Target, cytochrome c oxidase assembly factor 6 homolog from Neoptera: MAVPDKERRQKCWDARDAYWKCLDDGSGERDQREDACKQLKQLLSDSCPPVWVKHFDRRYDYLKYKEKIEKHGYEQPHGVNSQM

Starting design, a 93-residue minibinder: QNLKKKKRKKLKKKLQKKFKKLLKKAEKVGNPEPIKIIKFFQKYFEEIISNPELEELLEDMDEDGIFNDIDEVVELIEKNLYAAKERRRQQQQ

Structure prediction before any mutation:
């Protein structure tokens, strides 16, 4: 059954944005942040095609990596953790 | 369709050419980090362009939009390769 593409895509993108924000706002180790955002990851998985979910995980890594390079380059002599 | 498949092949070729040139420049720096970074971004864009299941995302992003993203990354990488090359040059002088 075809679902309305526009409304379904918007729900998928909203779920993606909420999950990404949760990952960004969390503190602590990677495992702790992912566990804290587990319900939003489930919502993302329920709202989006599976192949899109896989792509969004890679796009999150892409955006974070791009941002890191924009701020610090490849390797900084002073280290990458400047917020202490 | 055949037209969309040809379009994706053309985009993939353009992407591969751009990143091949970046890899050649990165090899001259003598540091493995730029190569890892370039391959990460190349794989990311190749997956989008080559996967017909992501075609709906590609159409939403507009073809000019994905080329702008690719060009931004290429420019960012070139900027950082130049900085790395300049550090090496200063060490040799």
């Amino acid at each position: 059954m075809a679902v309305p593409d526009k409304e379904r895509r918007q729900k998928c993108w909203d779920a993606r944005d909420a999950y990404w924000k949760c990952l960004d706002d969390g503190s602590g180790e990677r495992d702790q942040r992912e566990d804290a955002c587990k319900q939003l990851k489930q919502l993302l998985s329920d709202s989006c095609p599976p192949v899109w979910v896989k792509h969004f995980d890679r796009r999150y890594d892409y955006l974070k990596y791009k941002e890191k390079i924009e701020k610090h380059g490849y390797e900084q002599p002073h280290g990458v953790n400047s917020q202490m | 369709q055949n037209l969309k498949k040809k379009k994706r092949k053309k985009l993939k070729k353009k992407l591969q050419k751009k990143f091949k040139k970046l890899l050649k420049k990165a090899e001259k720096v003598g540091n493995p980090e730029p190569i890892k970074i370039i391959k990460f971004f190349q794989k990311y864009f190749e997956e989008i362009i080559s996967n017909p299941e992501l075609e709906e995302l590609l159409e939403d992003m507009d073809e000019d939009g994905i080329f702008n993203d690719i060009d931004e990354v290429v420019e960012l990488i070139e900027k950082n390769l130049y900085a790395a090359k300049e550090r090496r040059r200063q060490q040799q002088q």

The target site is mostly helical, running from Val51 to Glu70 and on to loop residues Gly73 and Tyr74, with Arg9 and Trp13 at one end. The binder meets it mainly through helices 2, 3 and 4. All structures and binding effects here come from computation, not experiment. Each candidate is compared with the baseline, the best design so far.

Q: Does the binder mutation set Y44F+E53A+L81R favour or disfavour predicted binding?

A: It strongly disfavours predicted binding. In the baseline, binder Tyr44 lies against target His55, Arg58, Arg59 and Tyr62 and hydrogen-bonds to Arg59, which phenylalanine has no hydroxyl to do. Binder Glu53 touches target Val51, while Leu81 grazes target Tyr74. The candidate has no reliable pose, and no single mutation can be blamed.

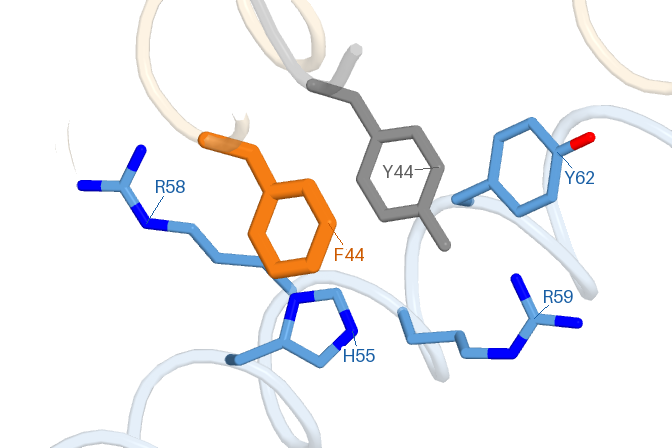
Y44F laid onto the baseline pose near target His55, Arg58, Arg59 and Tyr62, with the old side chain gray, the new one orange and target residues blue. The close-ups each come from a single predicted structure, whose polar contacts are dashed; a bond that most other predictions lack is treated as absent in the text.

Q: Is F45R+E47S+E72D expected to enhance or reduce affinity?

A: It is expected to reduce it sharply. Binder Phe45 rests on target Tyr62, while Glu47 and Glu72 form salt bridges with target Arg58 and Lys66. Replacing a hydrophobic ring with a charge and shortening both acidic side chains could disrupt these contacts, but no dependable pose emerges.

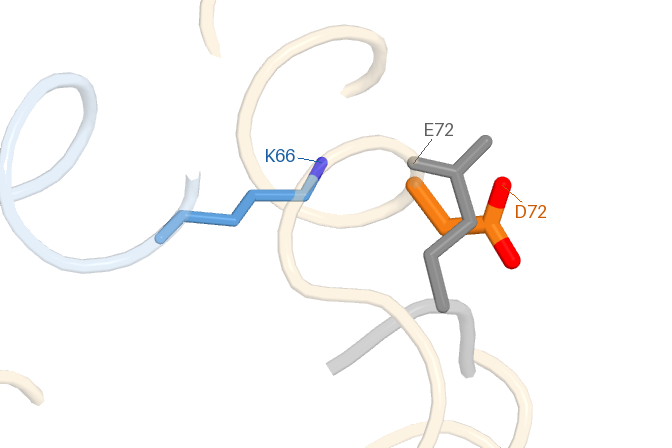
E72D laid onto the baseline pose beside target Lys66.

Q: Quick check on L57M: predicted gain, loss or wash?

A: A wash, so the baseline stays. In helix 3, methionine keeps leucine's packing against target Trp52 and His55. A backbone hydrogen bond to target Trp13 appears, while one between binder Ile77 and target Tyr74 disappears. Either hydrophobic side chain seems to fit.

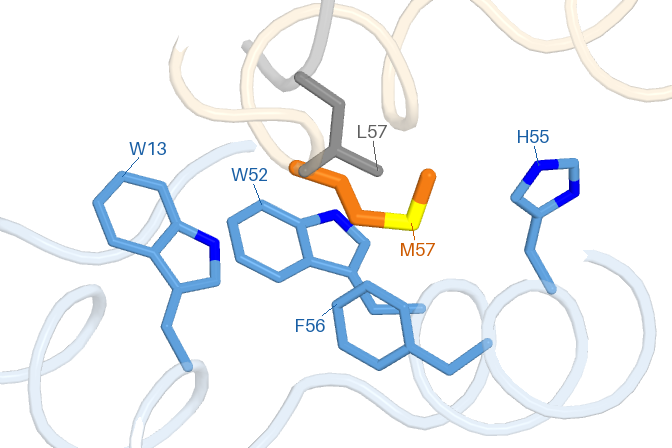
L57M with target Trp13, Trp52, His55 and Phe56.

Q: Does F40Y+I48L+D69A favour or disfavour modelled binding?

A: It favours modelled binding and becomes the baseline. Binder Tyr40 still lies on target Tyr62 and Tyr65, Leu48 keeps the contact with target His55, and Ala69, like the aspartate before it, only brushes target Tyr62. Binder Glu56 and Leu57 gain packing on target Arg9 and Trp13, while Tyr44 loses target Arg58. These small shifts do not clearly explain the improvement.

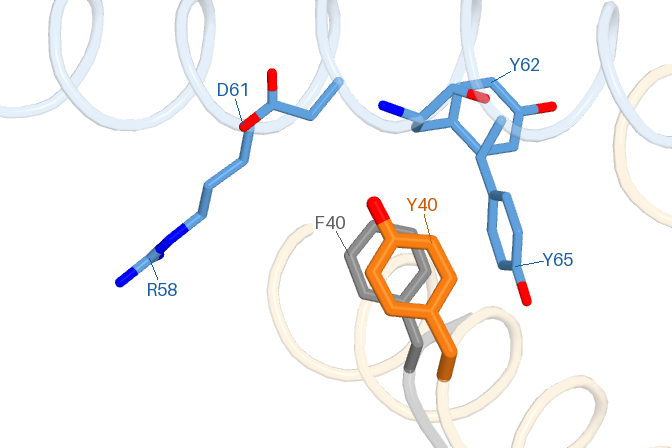
F40Y with target Arg58, Asp61, Tyr62 and Tyr65.

Q: Is E33K+I37M+F45Q expected to raise or lower affinity?

A: It is expected to lower it greatly, with no trustworthy pose. In baseline helix 2, Glu33 grazes target Tyr74, Ile37 contacts target Tyr65 and Tyr74, and Phe45 meets target Tyr62. Both polar replacements of Phe45 occur in much weaker candidates, suggesting that its hydrophobic ring matters, though neither is tested alone.

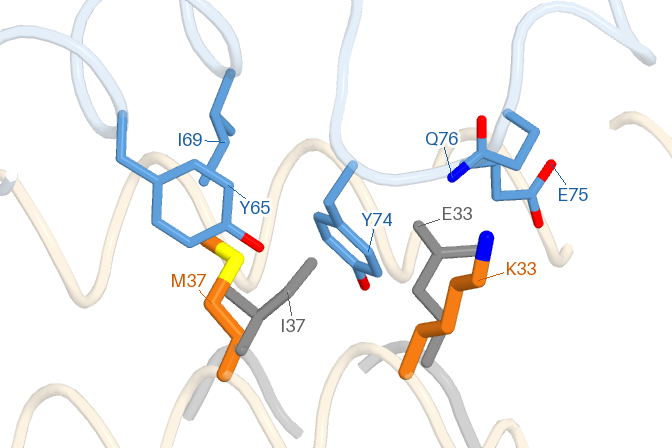
I37M and E33K laid onto the baseline pose near target Tyr65, Ile69 and Tyr74.

Q: E33D+Y40S+A84M: gain, loss or wash in the model?

A: A large predicted loss. Binder Ser40 gives up the ring's packing against target Tyr62 and Tyr65. Asp33 remains marginal to target Tyr74, and Met84 newly reaches that residue. The missing ring is a plausible cause, although the mutations are not separated.

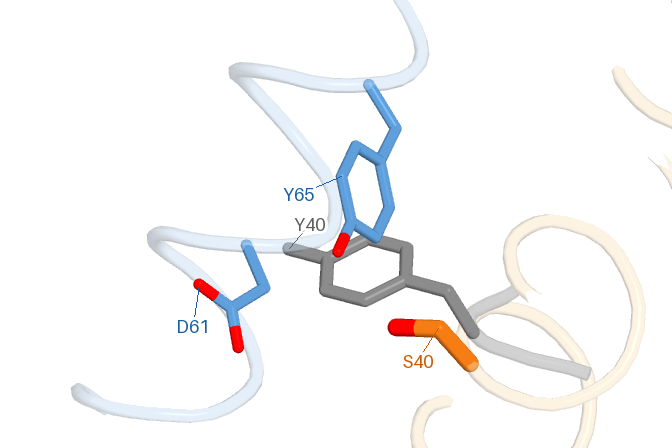
Y40S near target Asp61 and Tyr65, with the old binder laid onto the new pose.

Q: How does N80Q bear on predicted binding?

A: It favours predicted binding and is carried forward. In helix 4, Asn80 contacts only target Tyr74. Glutamine, one carbon longer, keeps that contact, adds target Gly73 and hydrogen-bonds to the backbone of target Ile69. The extra reach probably outweighs lost packing of binder Glu56 and Val73 on target Arg9 and Lys66.

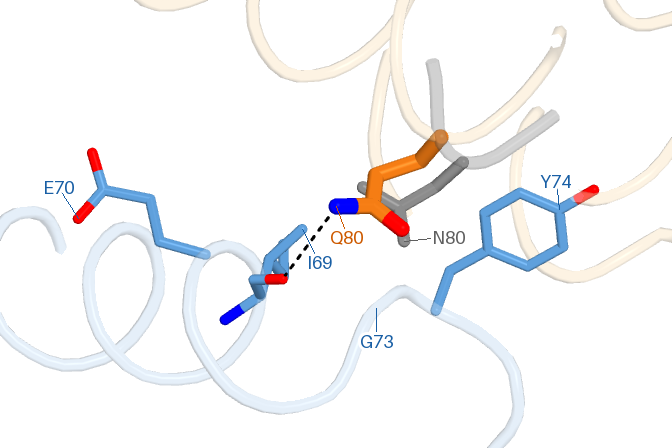
N80Q with target Ile69, Glu70, Gly73 and Tyr74.

Q: Is Y44V expected to be affinity-enhancing or affinity-reducing?

A: Expected to be strongly reducing. Binder Val44 retains only target Tyr62, losing His55, Arg59 and the hydrogen bond to Arg59. This lone mutation shows that the position matters in the model, probably because tyrosine supplies both a broad ring and a polar tip.

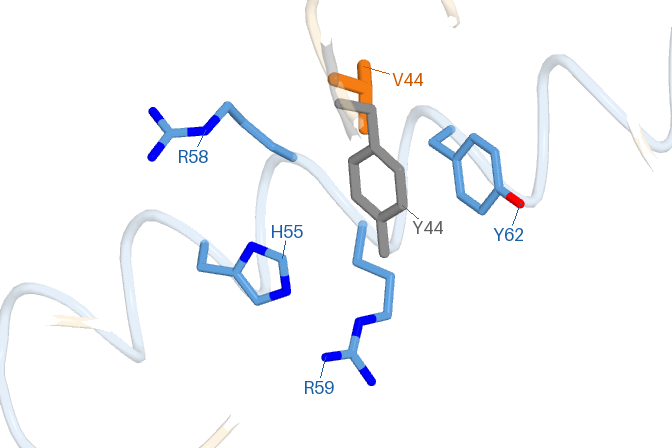
Y44V with target His55, Arg58, Arg59 and Tyr62.

Q: Does E47D compute as a gain, a loss or a wash?

A: A wash, and it is not kept. The shorter aspartate scarcely reaches target Arg58, so that salt bridge goes, as does the one between binder Asp60 and target Arg9. Binder Val73 regains target Lys66. The bridge to Arg58 appears dispensable.

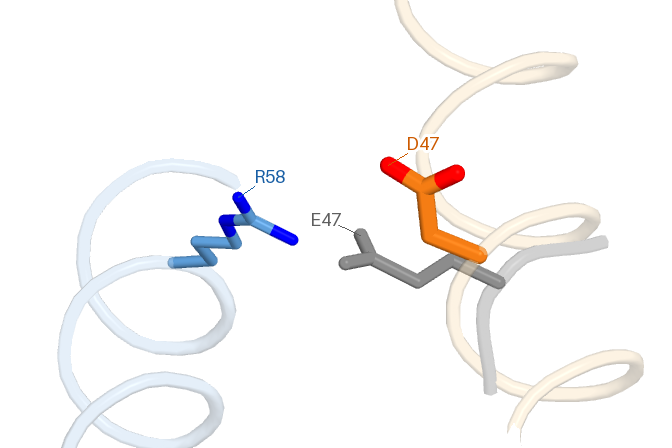
E47D beside target Arg58.

Q: Does E47I favour or disfavour predicted binding?

A: It does neither, and the baseline holds. Isoleucine cannot form a salt bridge but still lies against target Arg58, which binder Tyr44 now also touches. Arginine offers a packing surface as well as a charge.

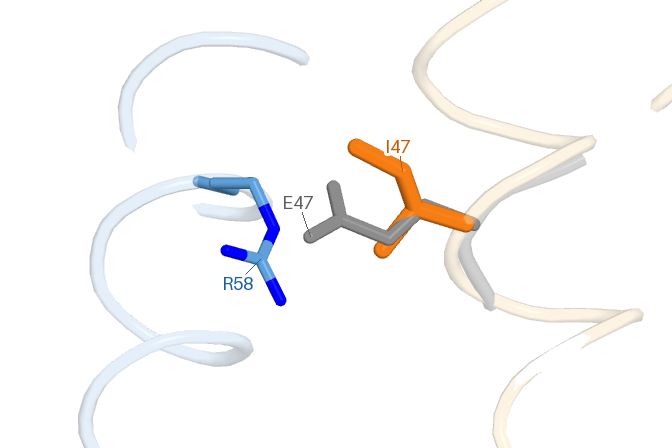
E47I beside target Arg58.

Q: Is F41S+Y44R+R87E expected to strengthen or weaken affinity?

A: It is expected to weaken it severely, leaving no credible pose. Serine removes the binder ring spanning target Tyr62, Tyr65, Lys66 and Ile69. Arg44 would bring positive charge toward target Arg58 and Arg59, and Glu87 reverses the charge that pairs with target Glu75. Any of these could contribute.

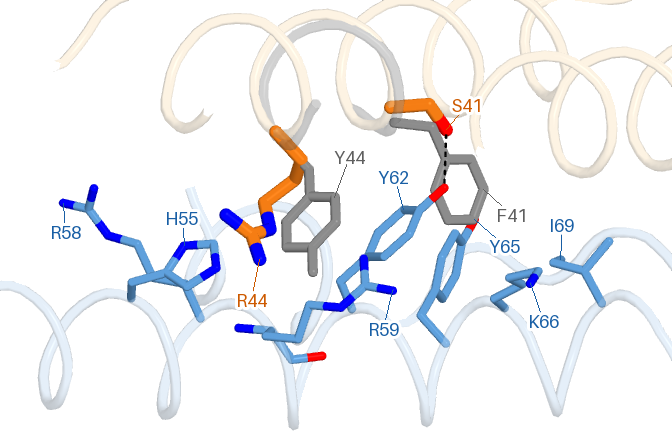
Y44R and F41S with target His55, Arg58, Arg59, Tyr62, Tyr65, Lys66 and Ile69.

Q: Quick check on I37F+V73F+L81W: predicted gain, loss or wash?

A: A large loss. Binder Phe37 keeps target Tyr65 but loses Ile69 and Tyr74, Phe73 stays on target Tyr62, and Trp81 only skims target Tyr74, where leucine packed. Binder Tyr40 moves from target Tyr62 and Tyr65 to Asp61, suggesting that the combined bulk displaces the interface.

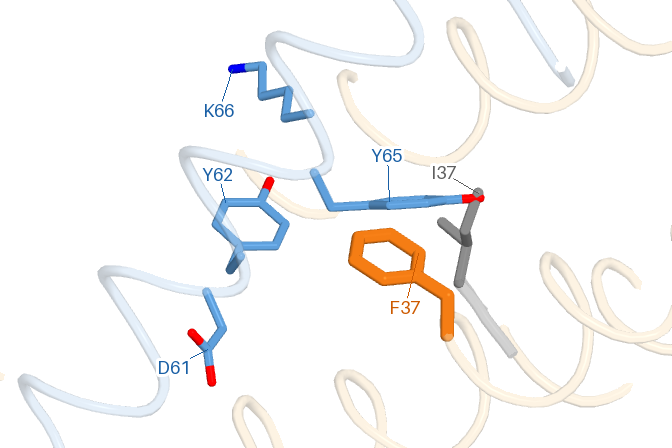
I37F near target Asp61, Tyr62, Tyr65 and Lys66, with the old binder laid onto the new pose.

Q: Does E47Q help or hinder modelled binding?

A: It does neither, so the baseline is unchanged. Glutamine keeps the packing on target Arg58 and trades the salt bridge for a hydrogen bond. As with isoleucine, the charge seems unnecessary.

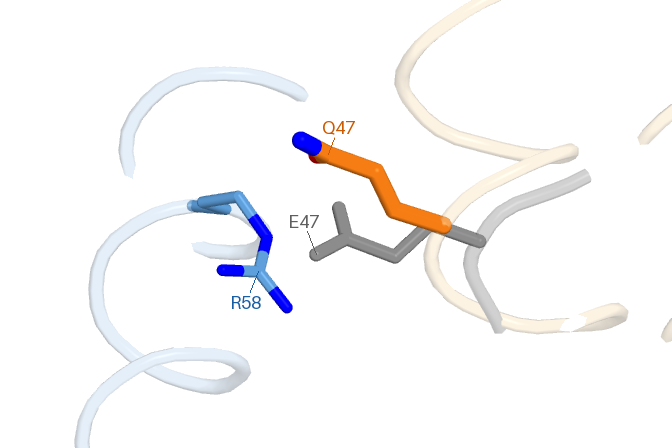
E47Q beside target Arg58.

Q: Is P34L+E47Q+A69E expected to enhance or reduce affinity?

A: It is expected to enhance it, and all three mutations enter the baseline. Where alanine scarcely touches the target, binder Glu69 forms a salt bridge with target Arg59 and both packs against and hydrogen-bonds to Tyr62. Binder Leu34 keeps proline's contact with target Tyr74, and Asn31 gains a hydrogen bond there, though Gln80 loses its bond to target Ile69. Gln47 again bonds to target Arg58. Since E47Q alone is neutral, the benefit probably involves the other mutations.

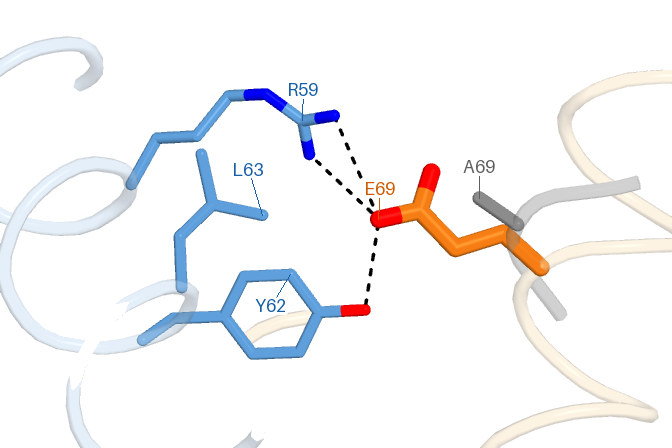
A69E with target Arg59, Tyr62 and Leu63.

Q: N31I+F41L+Q90E: gain, loss or wash in the prediction?

A: A loss. Binder Leu41 retains only target Tyr62, dropping Tyr65, Lys66 and Ile69. Loop residue Ile31 exchanges the hydrogen bond and packing with target Tyr74 for contact with target Glu75. Binder position 90 has no lasting contact either way. The changes at 31 and 41 are the likelier causes.

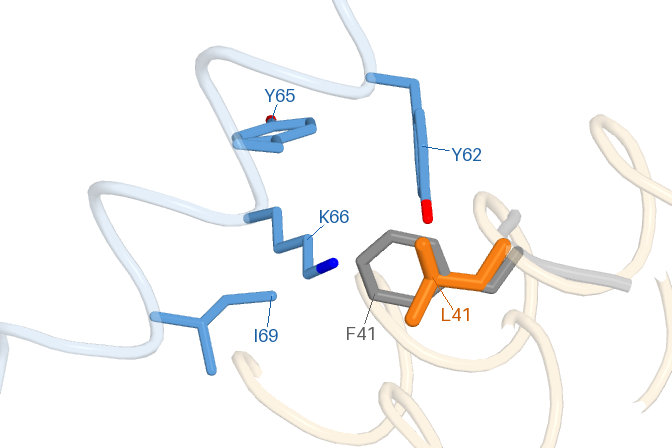
F41L with target Tyr62, Tyr65, Lys66 and Ile69.

Q: Does E33Q favour or disfavour predicted binding?

A: It does neither and is not retained. Binder Gln33 packs against target Tyr74 as glutamate does and adds a hydrogen bond to its backbone, without a clear computed benefit.

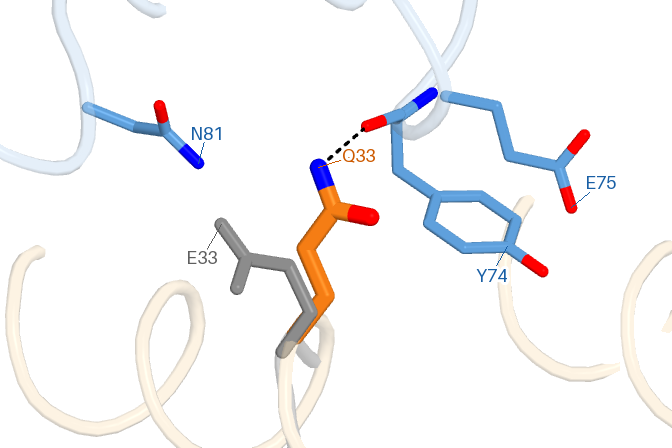
E33Q with target Tyr74, Glu75 and Asn81.

The best design is the baseline established by P34L+E47Q+A69E. It carries P34L+F40Y+E47Q+I48L+D69E+N80Q relative to the start and is predicted to bind far better, with a confidently modelled interface.

Final design: QNLKKKKRKKLKKKLQKKFKKLLKKAEKVGNPELIKIIKYFQKYFEQLISNPELEELLEDMDEDGIFNEIDEVVELIEKQLYAAKERRRQQQQ

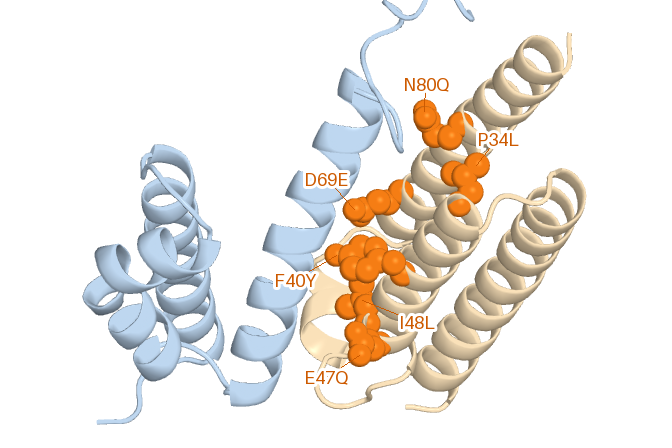
The final complex, with the target pale blue, the binder pale orange and side chains that differ from the start as orange spheres.

The predictions favour an aromatic face on binder helix 2. Tyr44 has the most direct support, spanning target His55 to Tyr62 and bonding to Arg59. Evidence from combined mutations also supports rings at binder positions 40, 41 and 45 around target Tyr62, Tyr65 and Ile69. Binder Leu48, Leu54 and leucine or methionine at 57 cover the patch formed by target Val51, Trp52 and His55.

Around that core, the models favour polar side chains long enough to reach: binder Gln80 toward target Ile69 and Tyr74, and probably Glu69 toward target Arg59 and Tyr62. Binder position 47 accepts acidic, amide or hydrophobic residues. The predictions argue against shrinking the central rings, replacing them with charges, or adding bulk at binder positions 37, 73 and 81 together.